Engineer: The target is a Colicin D immunity protein domain-containing protein from Mycobacteriales, possibly just one domain of it, and the binder is a nanobody.

Target sequence: MMADGRADVSRMLAVYEPLLRAFVSGELSADNFEAAYLAKFKQDRSQVPGPEFEVLDGLFADVDDYVADAVLRERAGGLDAEQLRDRARAAYTRLYESRPGPGRV

Starting nanobody: DVQLQASGGGSVQAGGSLRLSCVASQNIENFFRMGWYRQVPGSQRERVALILNDRTFYAGSVEGRFTISRDNAKNSIYLQMNNLKPEDSAVYYCRAYLDHFYWGQGTQVTVSS

A model of the two together, with the target as the first chain:
Amino acid sequence: MMADGRADVSRMLAVYEPLLRAFVSGELSADNFEAAYLAKFKQDRSQVPGPEFEVLDGLFADVDDYVADAVLRERAGGLDAEQLRDRARAAYTRLYESRPGPGRV
Amino acid sequence: DVQLQASGGGSVQAGGSLRLSCVASQNIENFFRMGWYRQVPGSQRERVALILNDRTFYAGSVEGRFTISRDNAKNSIYLQMNNLKPEDSAVYYCRAYLDHFYWGQGTQVTVSS
Repeated sequence: MMADGRADVSRMLAVYEPLLRAFVSGELSADNFEAAYLAKFKQDRSQVPGPEFEVLDGLFADVDDYVADAVLRERAGGLDAEQLRDRARAAYTRLYESRPGPGRV
Repeated sequence: DVQLQASGGGSVQAGGSLRLSCVASQNIENFFRMGWYRQVPGSQRERVALILNDRTFYAGSVEGRFTISRDNAKNSIYLQMNNLKPEDSAVYYCRAYLDHFYWGQGTQVTVSS
């Protein structure tokens, strides 16, 4: 039976690309991204080991660390919406823009 | 609220083995994600082993030597550490996700040459 590690990674990454793109672009609020990312990560059965999964798992932890309420964040720490978006942009760049190509600057 | 209690650390010679245990204050059957992390002074915590649903993931530096497992009846997760090396010396922490992340207290592992 055919097993292709790069095909498995590509399938995993495709699961997340539209969601990350929508958040990084500003189309999606941090609260909506938090809910969608947590749900998608928990339901995803395409996850495979490797550096790409480490980025997605790191972002899962960042999403959990996001605190919308400024008073709670001052007391307990955590990320605000802008910091979460910065983390998502870094992940998006790493996963989908890792090398120069057509349309990438 | 979930409380996690890690234990089983100690001193061992290189090549030796240790088994860490982490006991949860509630039923772990419903936990989505459970893992072991370690921290060397001056560094960030690094994840060394993870159970995600029914699958396991390992850091490359420990793969083949460490095994994470769970025992729902004992509300426990374990880290079996074999062929230990001095670079495995660290404080080890268990971490779990149910509705939020929870950390256990650390247990020291020291591996001598």

How does it sit?

Analyst: Every structure and outcome here comes from computation, with no binding measured experimentally. Numbering runs sequentially along each chain.

The site is mostly helical. From CDR1, the binder's F32 rests against target F41, K42 and F60, while R33 forms a salt bridge with target D57. Framework R47 pairs with target E54 and D57. In CDR2, L50, L52 and F57 gather around target F53, and R55 reaches a target loop at Q47. From CDR3, Y97 and F101 meet target F60 and D64.

Engineer: What does N53G do in the binder's CDR2?

Analyst: It scores below the starting design. The asparagine only grazes target K42 and R45, and glycine makes no lasting contact. That light touch may matter, or glycine may loosen the loop.

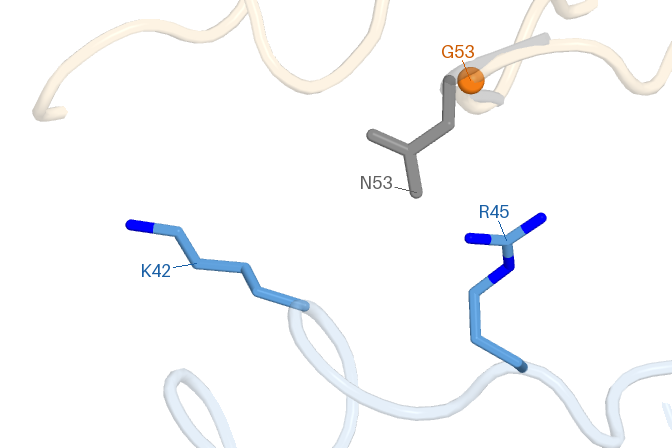
N53G beside target K42 and R45, with the old side chain gray, the new one orange and target residues blue. Each close-up shows one of several predicted models, with close polar atoms joined by dashes; the text follows the consensus of the predictions, so the two can differ.

Engineer: And F101Y, in CDR3?

Analyst: This candidate is a poorer predicted binder than the start. Phenylalanine lies against target F60, A61 and D64, with a backbone hydrogen bond to D64. Tyrosine loses A61 and that bond, and binder Y97 loses target K42. The added hydroxyl may displace the loop.

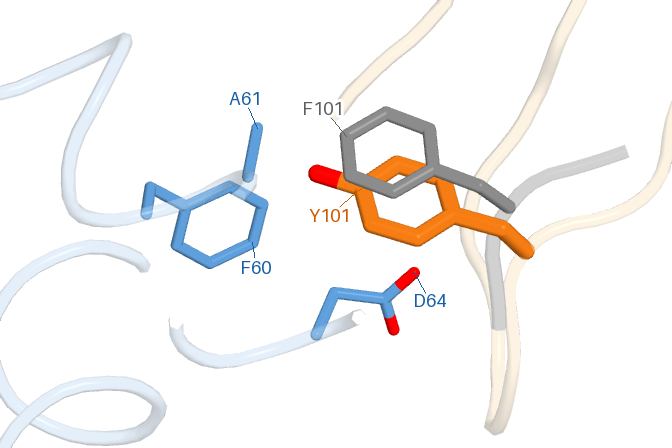
F101Y with target F60, A61 and D64.

Engineer: What about F32I, in CDR1?

Analyst: It scores far below the start. The original ring sits against target F41, K42 and F60, whereas the isoleucine candidate cannot be placed reliably. A short, branched side chain probably cannot replace that flat surface.

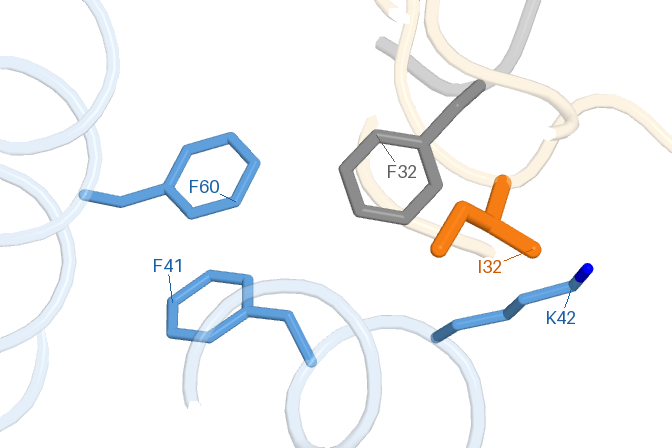
F32I with target F41, K42 and F60.

Engineer: How does F57L fare in CDR2?

Analyst: By the score, it is far inferior to the start. Phenylalanine covers target V48, P49 and F53, and with leucine the binding position becomes uncertain. This nonpolar patch seems to need more than hydrophobicity, perhaps a ring's breadth.

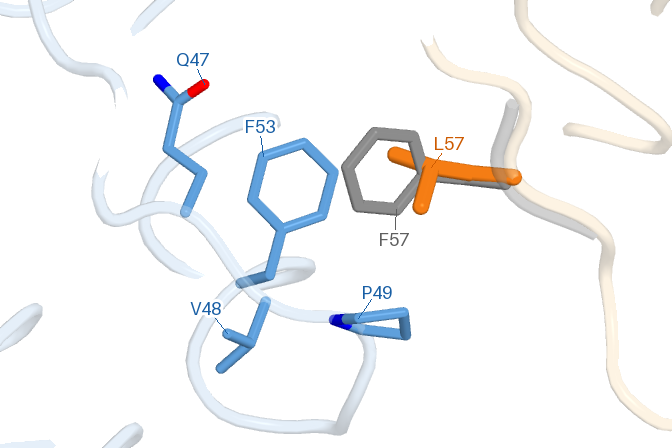
F57L laid onto the earlier design's pose, with target Q47, V48, P49 and F53.

Engineer: What happens with R55Y, also in CDR2?

Analyst: That gives a much poorer predicted binder. Arginine lies along target Q47 and hydrogen-bonds to it, while tyrosine yields no trustworthy arrangement. A long, flexible hydrogen-bond donor may suit this loop better than a rigid ring.

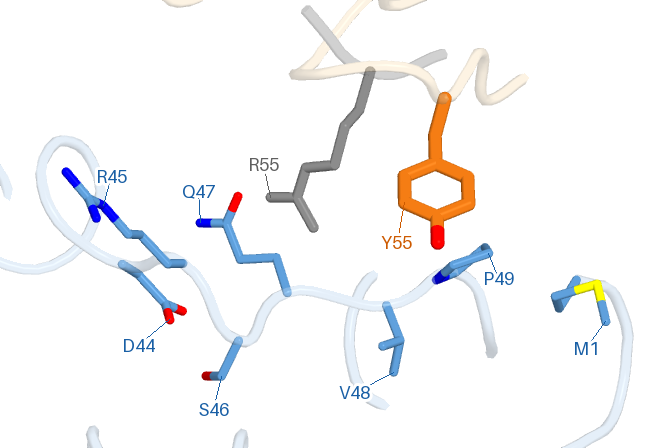
R55Y with target M1 and the stretch from D44 to P49.

Engineer: What does F101L do in CDR3?

Analyst: It scores above the start and becomes the current lead. Leucine keeps phenylalanine's contacts with target F60, A61 and D64, including the backbone hydrogen bond. The unchanged contacts don't explain the gain, though a smaller nonpolar side chain may fit this helix more comfortably.

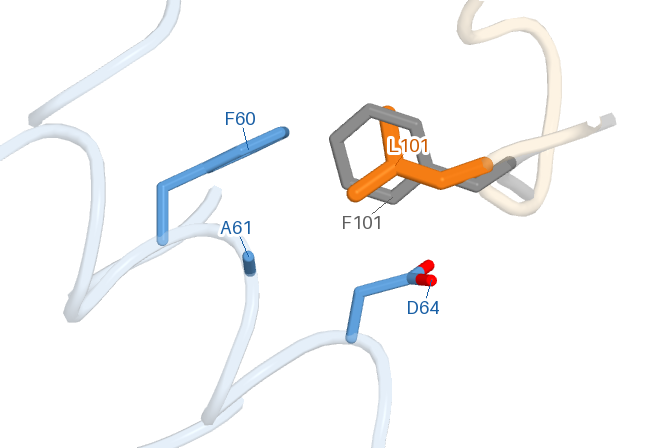
F101L with target F60, A61 and D64.

Engineer: With L101 carried forward, what about E29F in CDR1?

Analyst: The candidate is inferior to the current lead by the score. Neither residue holds a contact with the target. Elsewhere, binder R55 comes close to target R45, and these positive charges could repel, but any link to the swap is indirect.

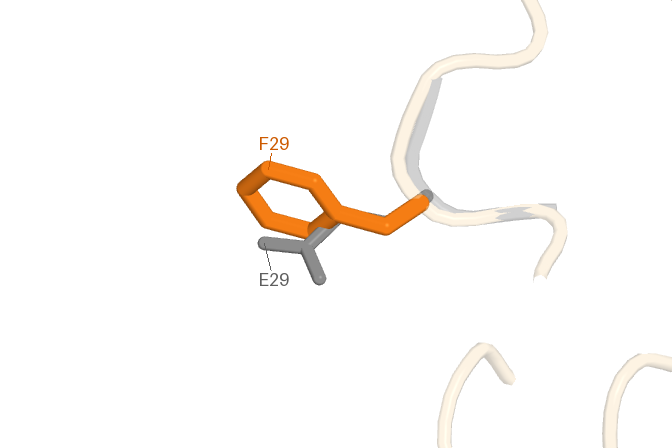
E29F, with no target residue close enough to be drawn.

Engineer: And Y97L, in CDR3?

Analyst: It lands far below the current lead. Tyrosine rests against target K42 and F60, and with leucine no dependable complex emerges. Leucine may lack the reach and flat face to fill that space.

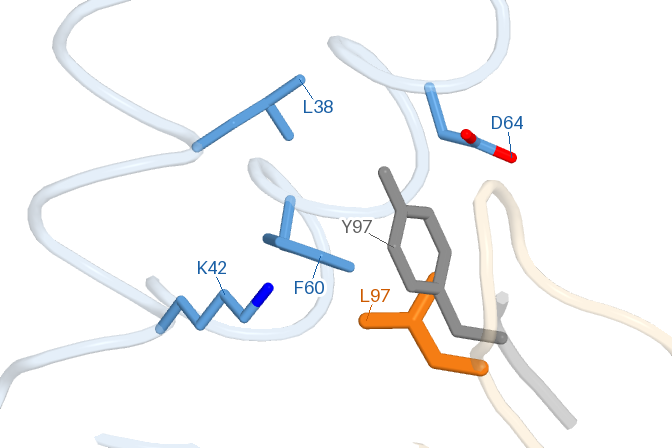
Y97L with target L38, K42, F60 and D64.

Engineer: How does Y97W compare?

Analyst: It is a poorer predicted binder than the current lead. Tryptophan keeps target F60 and adds a hydrogen bond to D64, but gives up K42. The new bond evidently doesn't compensate, perhaps because the larger ring fits differently.

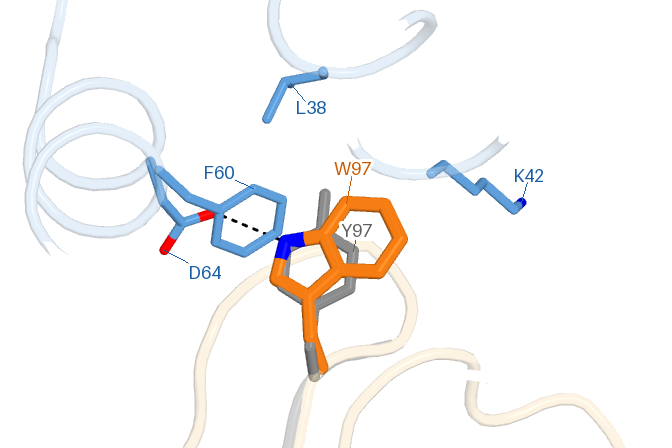
Y97W with target L38, K42, F60 and D64.

Engineer: What comes of H100N, also in CDR3?

Analyst: This swap scores below the current lead. There, histidine leans against target D64 and hydrogen-bonds to it, whereas asparagine only brushes it. Binder F57 also loses a contact with target Q47. Asparagine can donate hydrogen bonds too, but may fall short of the carboxylate.

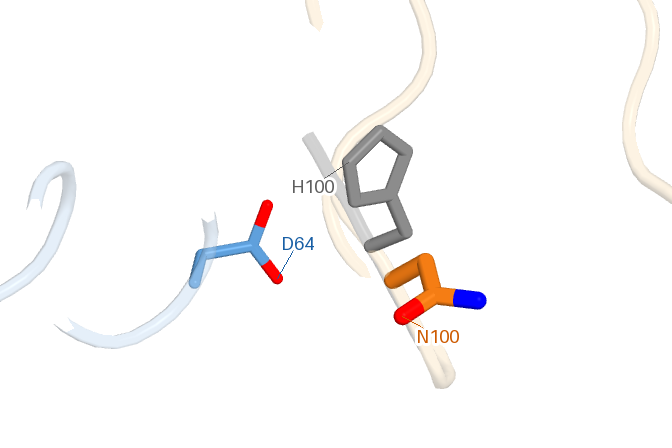
H100N with target D64.

Engineer: What about F57A in CDR2?

Analyst: The score puts it far below the current lead. Phenylalanine spans target Q47, V48, P49 and F53, and the alanine candidate has no credible placement. A methyl group would leave that patch uncovered, and the leucine result likewise suggests the full ring matters.

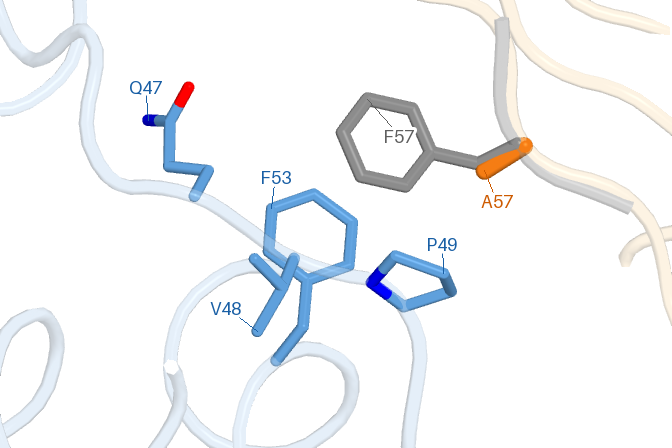
F57A laid onto the earlier design's pose, with target Q47, V48, P49 and F53.

Engineer: And F32Y, in CDR1?

Analyst: It is a much poorer predicted binder than the current lead. Phenylalanine nestles against target F41, K42 and F60, but with tyrosine the docking is unresolved. Since only a hydroxyl is added, the spot may be too tight or too nonpolar for it.

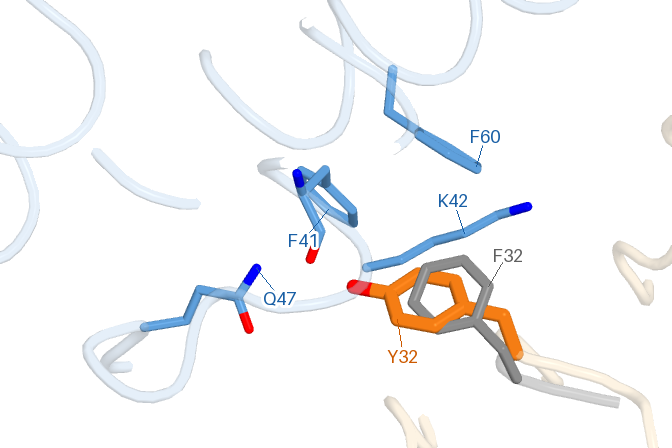
F32Y laid onto the earlier design's pose, with target F41, K42, Q47 and F60.

Engineer: What does Y97E do in CDR3?

Analyst: By the score, it is far inferior to the current lead. Glutamate keeps target F60, loses K42 and brings a negative charge close to target D64. Binder L101 also loses its packing against F60 and D64. Repulsion probably compounds the loss of the ring.

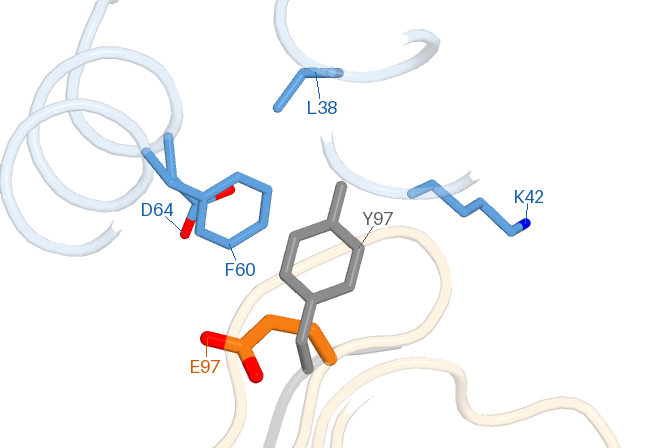
Y97E with target L38, K42, F60 and D64.

Engineer: How does R33Y fare in CDR1?

Analyst: It is a better predicted binder and takes over as the current lead. Arginine forms a salt bridge with target D57 and touches F60. Tyrosine hydrogen-bonds to D57 instead and lies against F41, D57 and F60, although binder Y97 loses target K42. The ring plausibly suits the aromatic surroundings while its hydroxyl satisfies the aspartate.

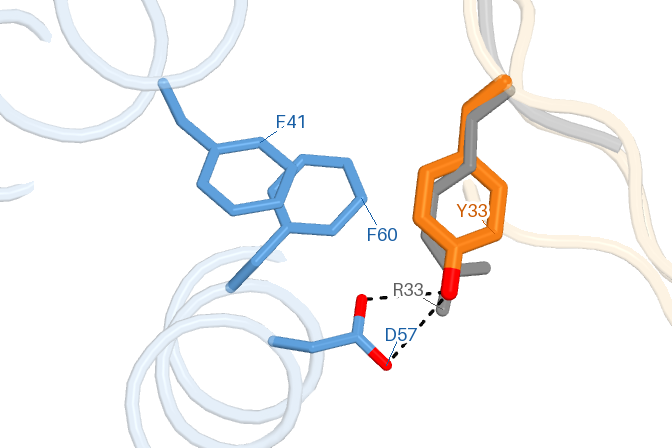
R33Y with target F41, D57 and F60.

Engineer: With Y33 and L101 both in place, what about Y97Q?

Analyst: It scores far below the current lead, where tyrosine now touches target L38 and F60. Glutamine keeps only F60, while binder R47 gains packing against target D57. Glutamine is neutral, so charge alone cannot account for the losses at this position. Tyrosine's size and shape seem to matter.

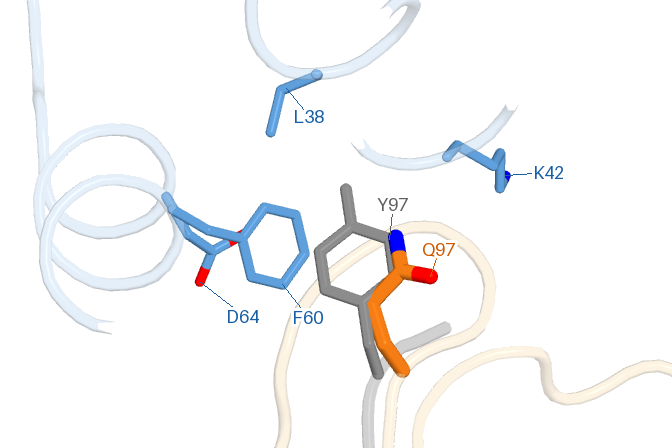
Y97Q with target L38, K42, F60 and D64.

Engineer: What does F32Y do alongside Y33?

Analyst: This candidate is far inferior to the current lead by the score. Tyrosine keeps target F41 and K42 and hydrogen-bonds to the F41 backbone, but loses F60. Elsewhere, binder Y37 bonds to target D57, binder R55 bonds to the target D44 backbone and touches R45, and binder L52 loses target Q47. The hydroxyl appears to shift the interface, and the added hydrogen bonds don't make up for it.

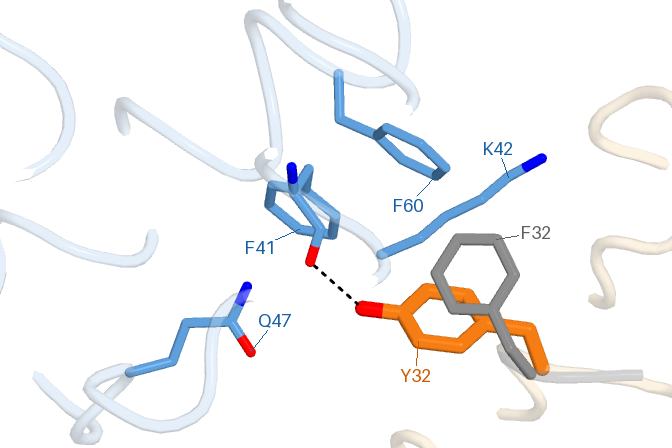
F32Y with target F41, K42, Q47 and F60.

Engineer: And R95K, in CDR3?

Analyst: It scores about level with the current lead, which stays as it is. Arginine only skims target A61, and lysine makes no stable contact, so that touch seems dispensable.

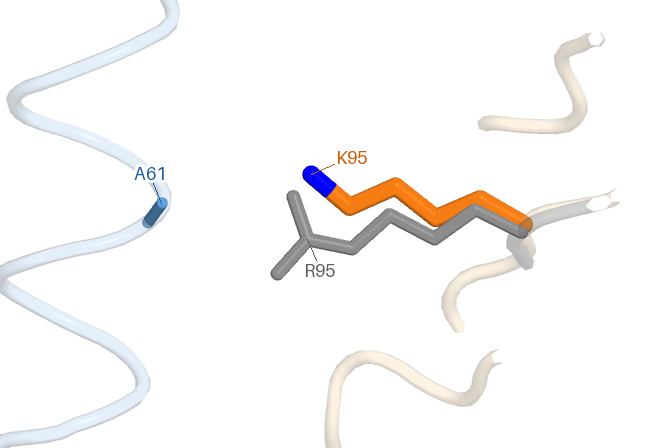
R95K with target A61.

Engineer: What about R95Y?

Analyst: That is a much poorer predicted binder than the current lead. Tyrosine also loses the faint contact with target A61, but so does lysine, so contacts don't explain the drop. A flexible, positive side chain may support CDR3 or suit the acidic surface nearby.

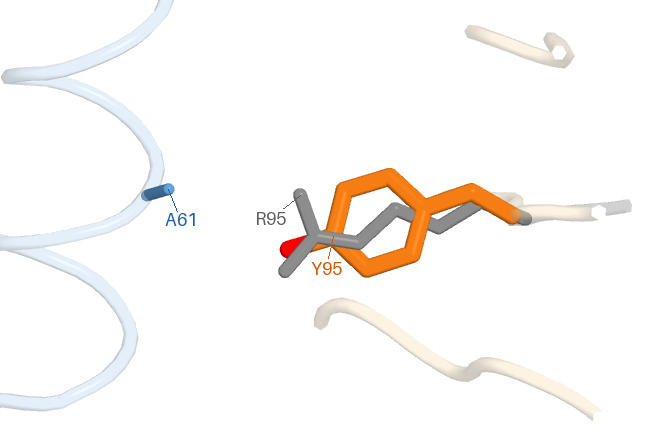
R95Y with target A61.

Engineer: Which design is best overall?

Analyst: The one carrying F101L and R33Y. It scores far above the start, though its predicted interface is only moderately confident.

Final nanobody: DVQLQASGGGSVQAGGSLRLSCVASQNIENFFYMGWYRQVPGSQRERVALILNDRTFYAGSVEGRFTISRDNAKNSIYLQMNNLKPEDSAVYYCRAYLDHLYWGQGTQVTVSS

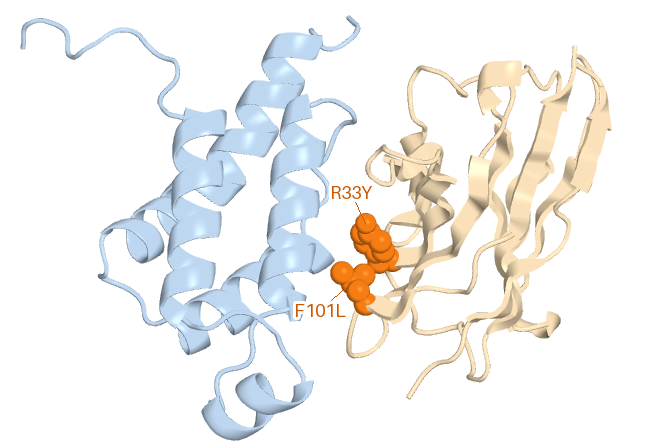
The whole final complex, with the target pale blue, the binder pale orange and the side chains that differ from the start as orange spheres.

Engineer: What does this target want from a binder?

Analyst: The predictions favor well-fitted rings around target F60: phenylalanine at binder position 32, tyrosine at 97, and tyrosine at 33, where it also bonds to target D57. At binder position 101 they prefer leucine to either ring tried, with its backbone bonded to target D64 and binder H100 engaging the same aspartate.

Along the target loop, they favor binder F57 over target V48 and P49, with binder N53 and R55 donating hydrogen bonds to the target backbone. Binder L50 and L52 cover target F53, and binder R47 pairs with target E54 and D57, though no swap tests those positions. Arginine and lysine serve about equally at binder position 95.

On the binder, the predictions argue against replacing the rings at 32, 57 or 97 with smaller side chains, enlarging 97 to tryptophan, adding a hydroxyl at 32 or 101, or putting rings at 29, 55 or 95. They also discourage a negative charge beside target D64, and suggest that an extra hydrogen bond is poor compensation for lost packing.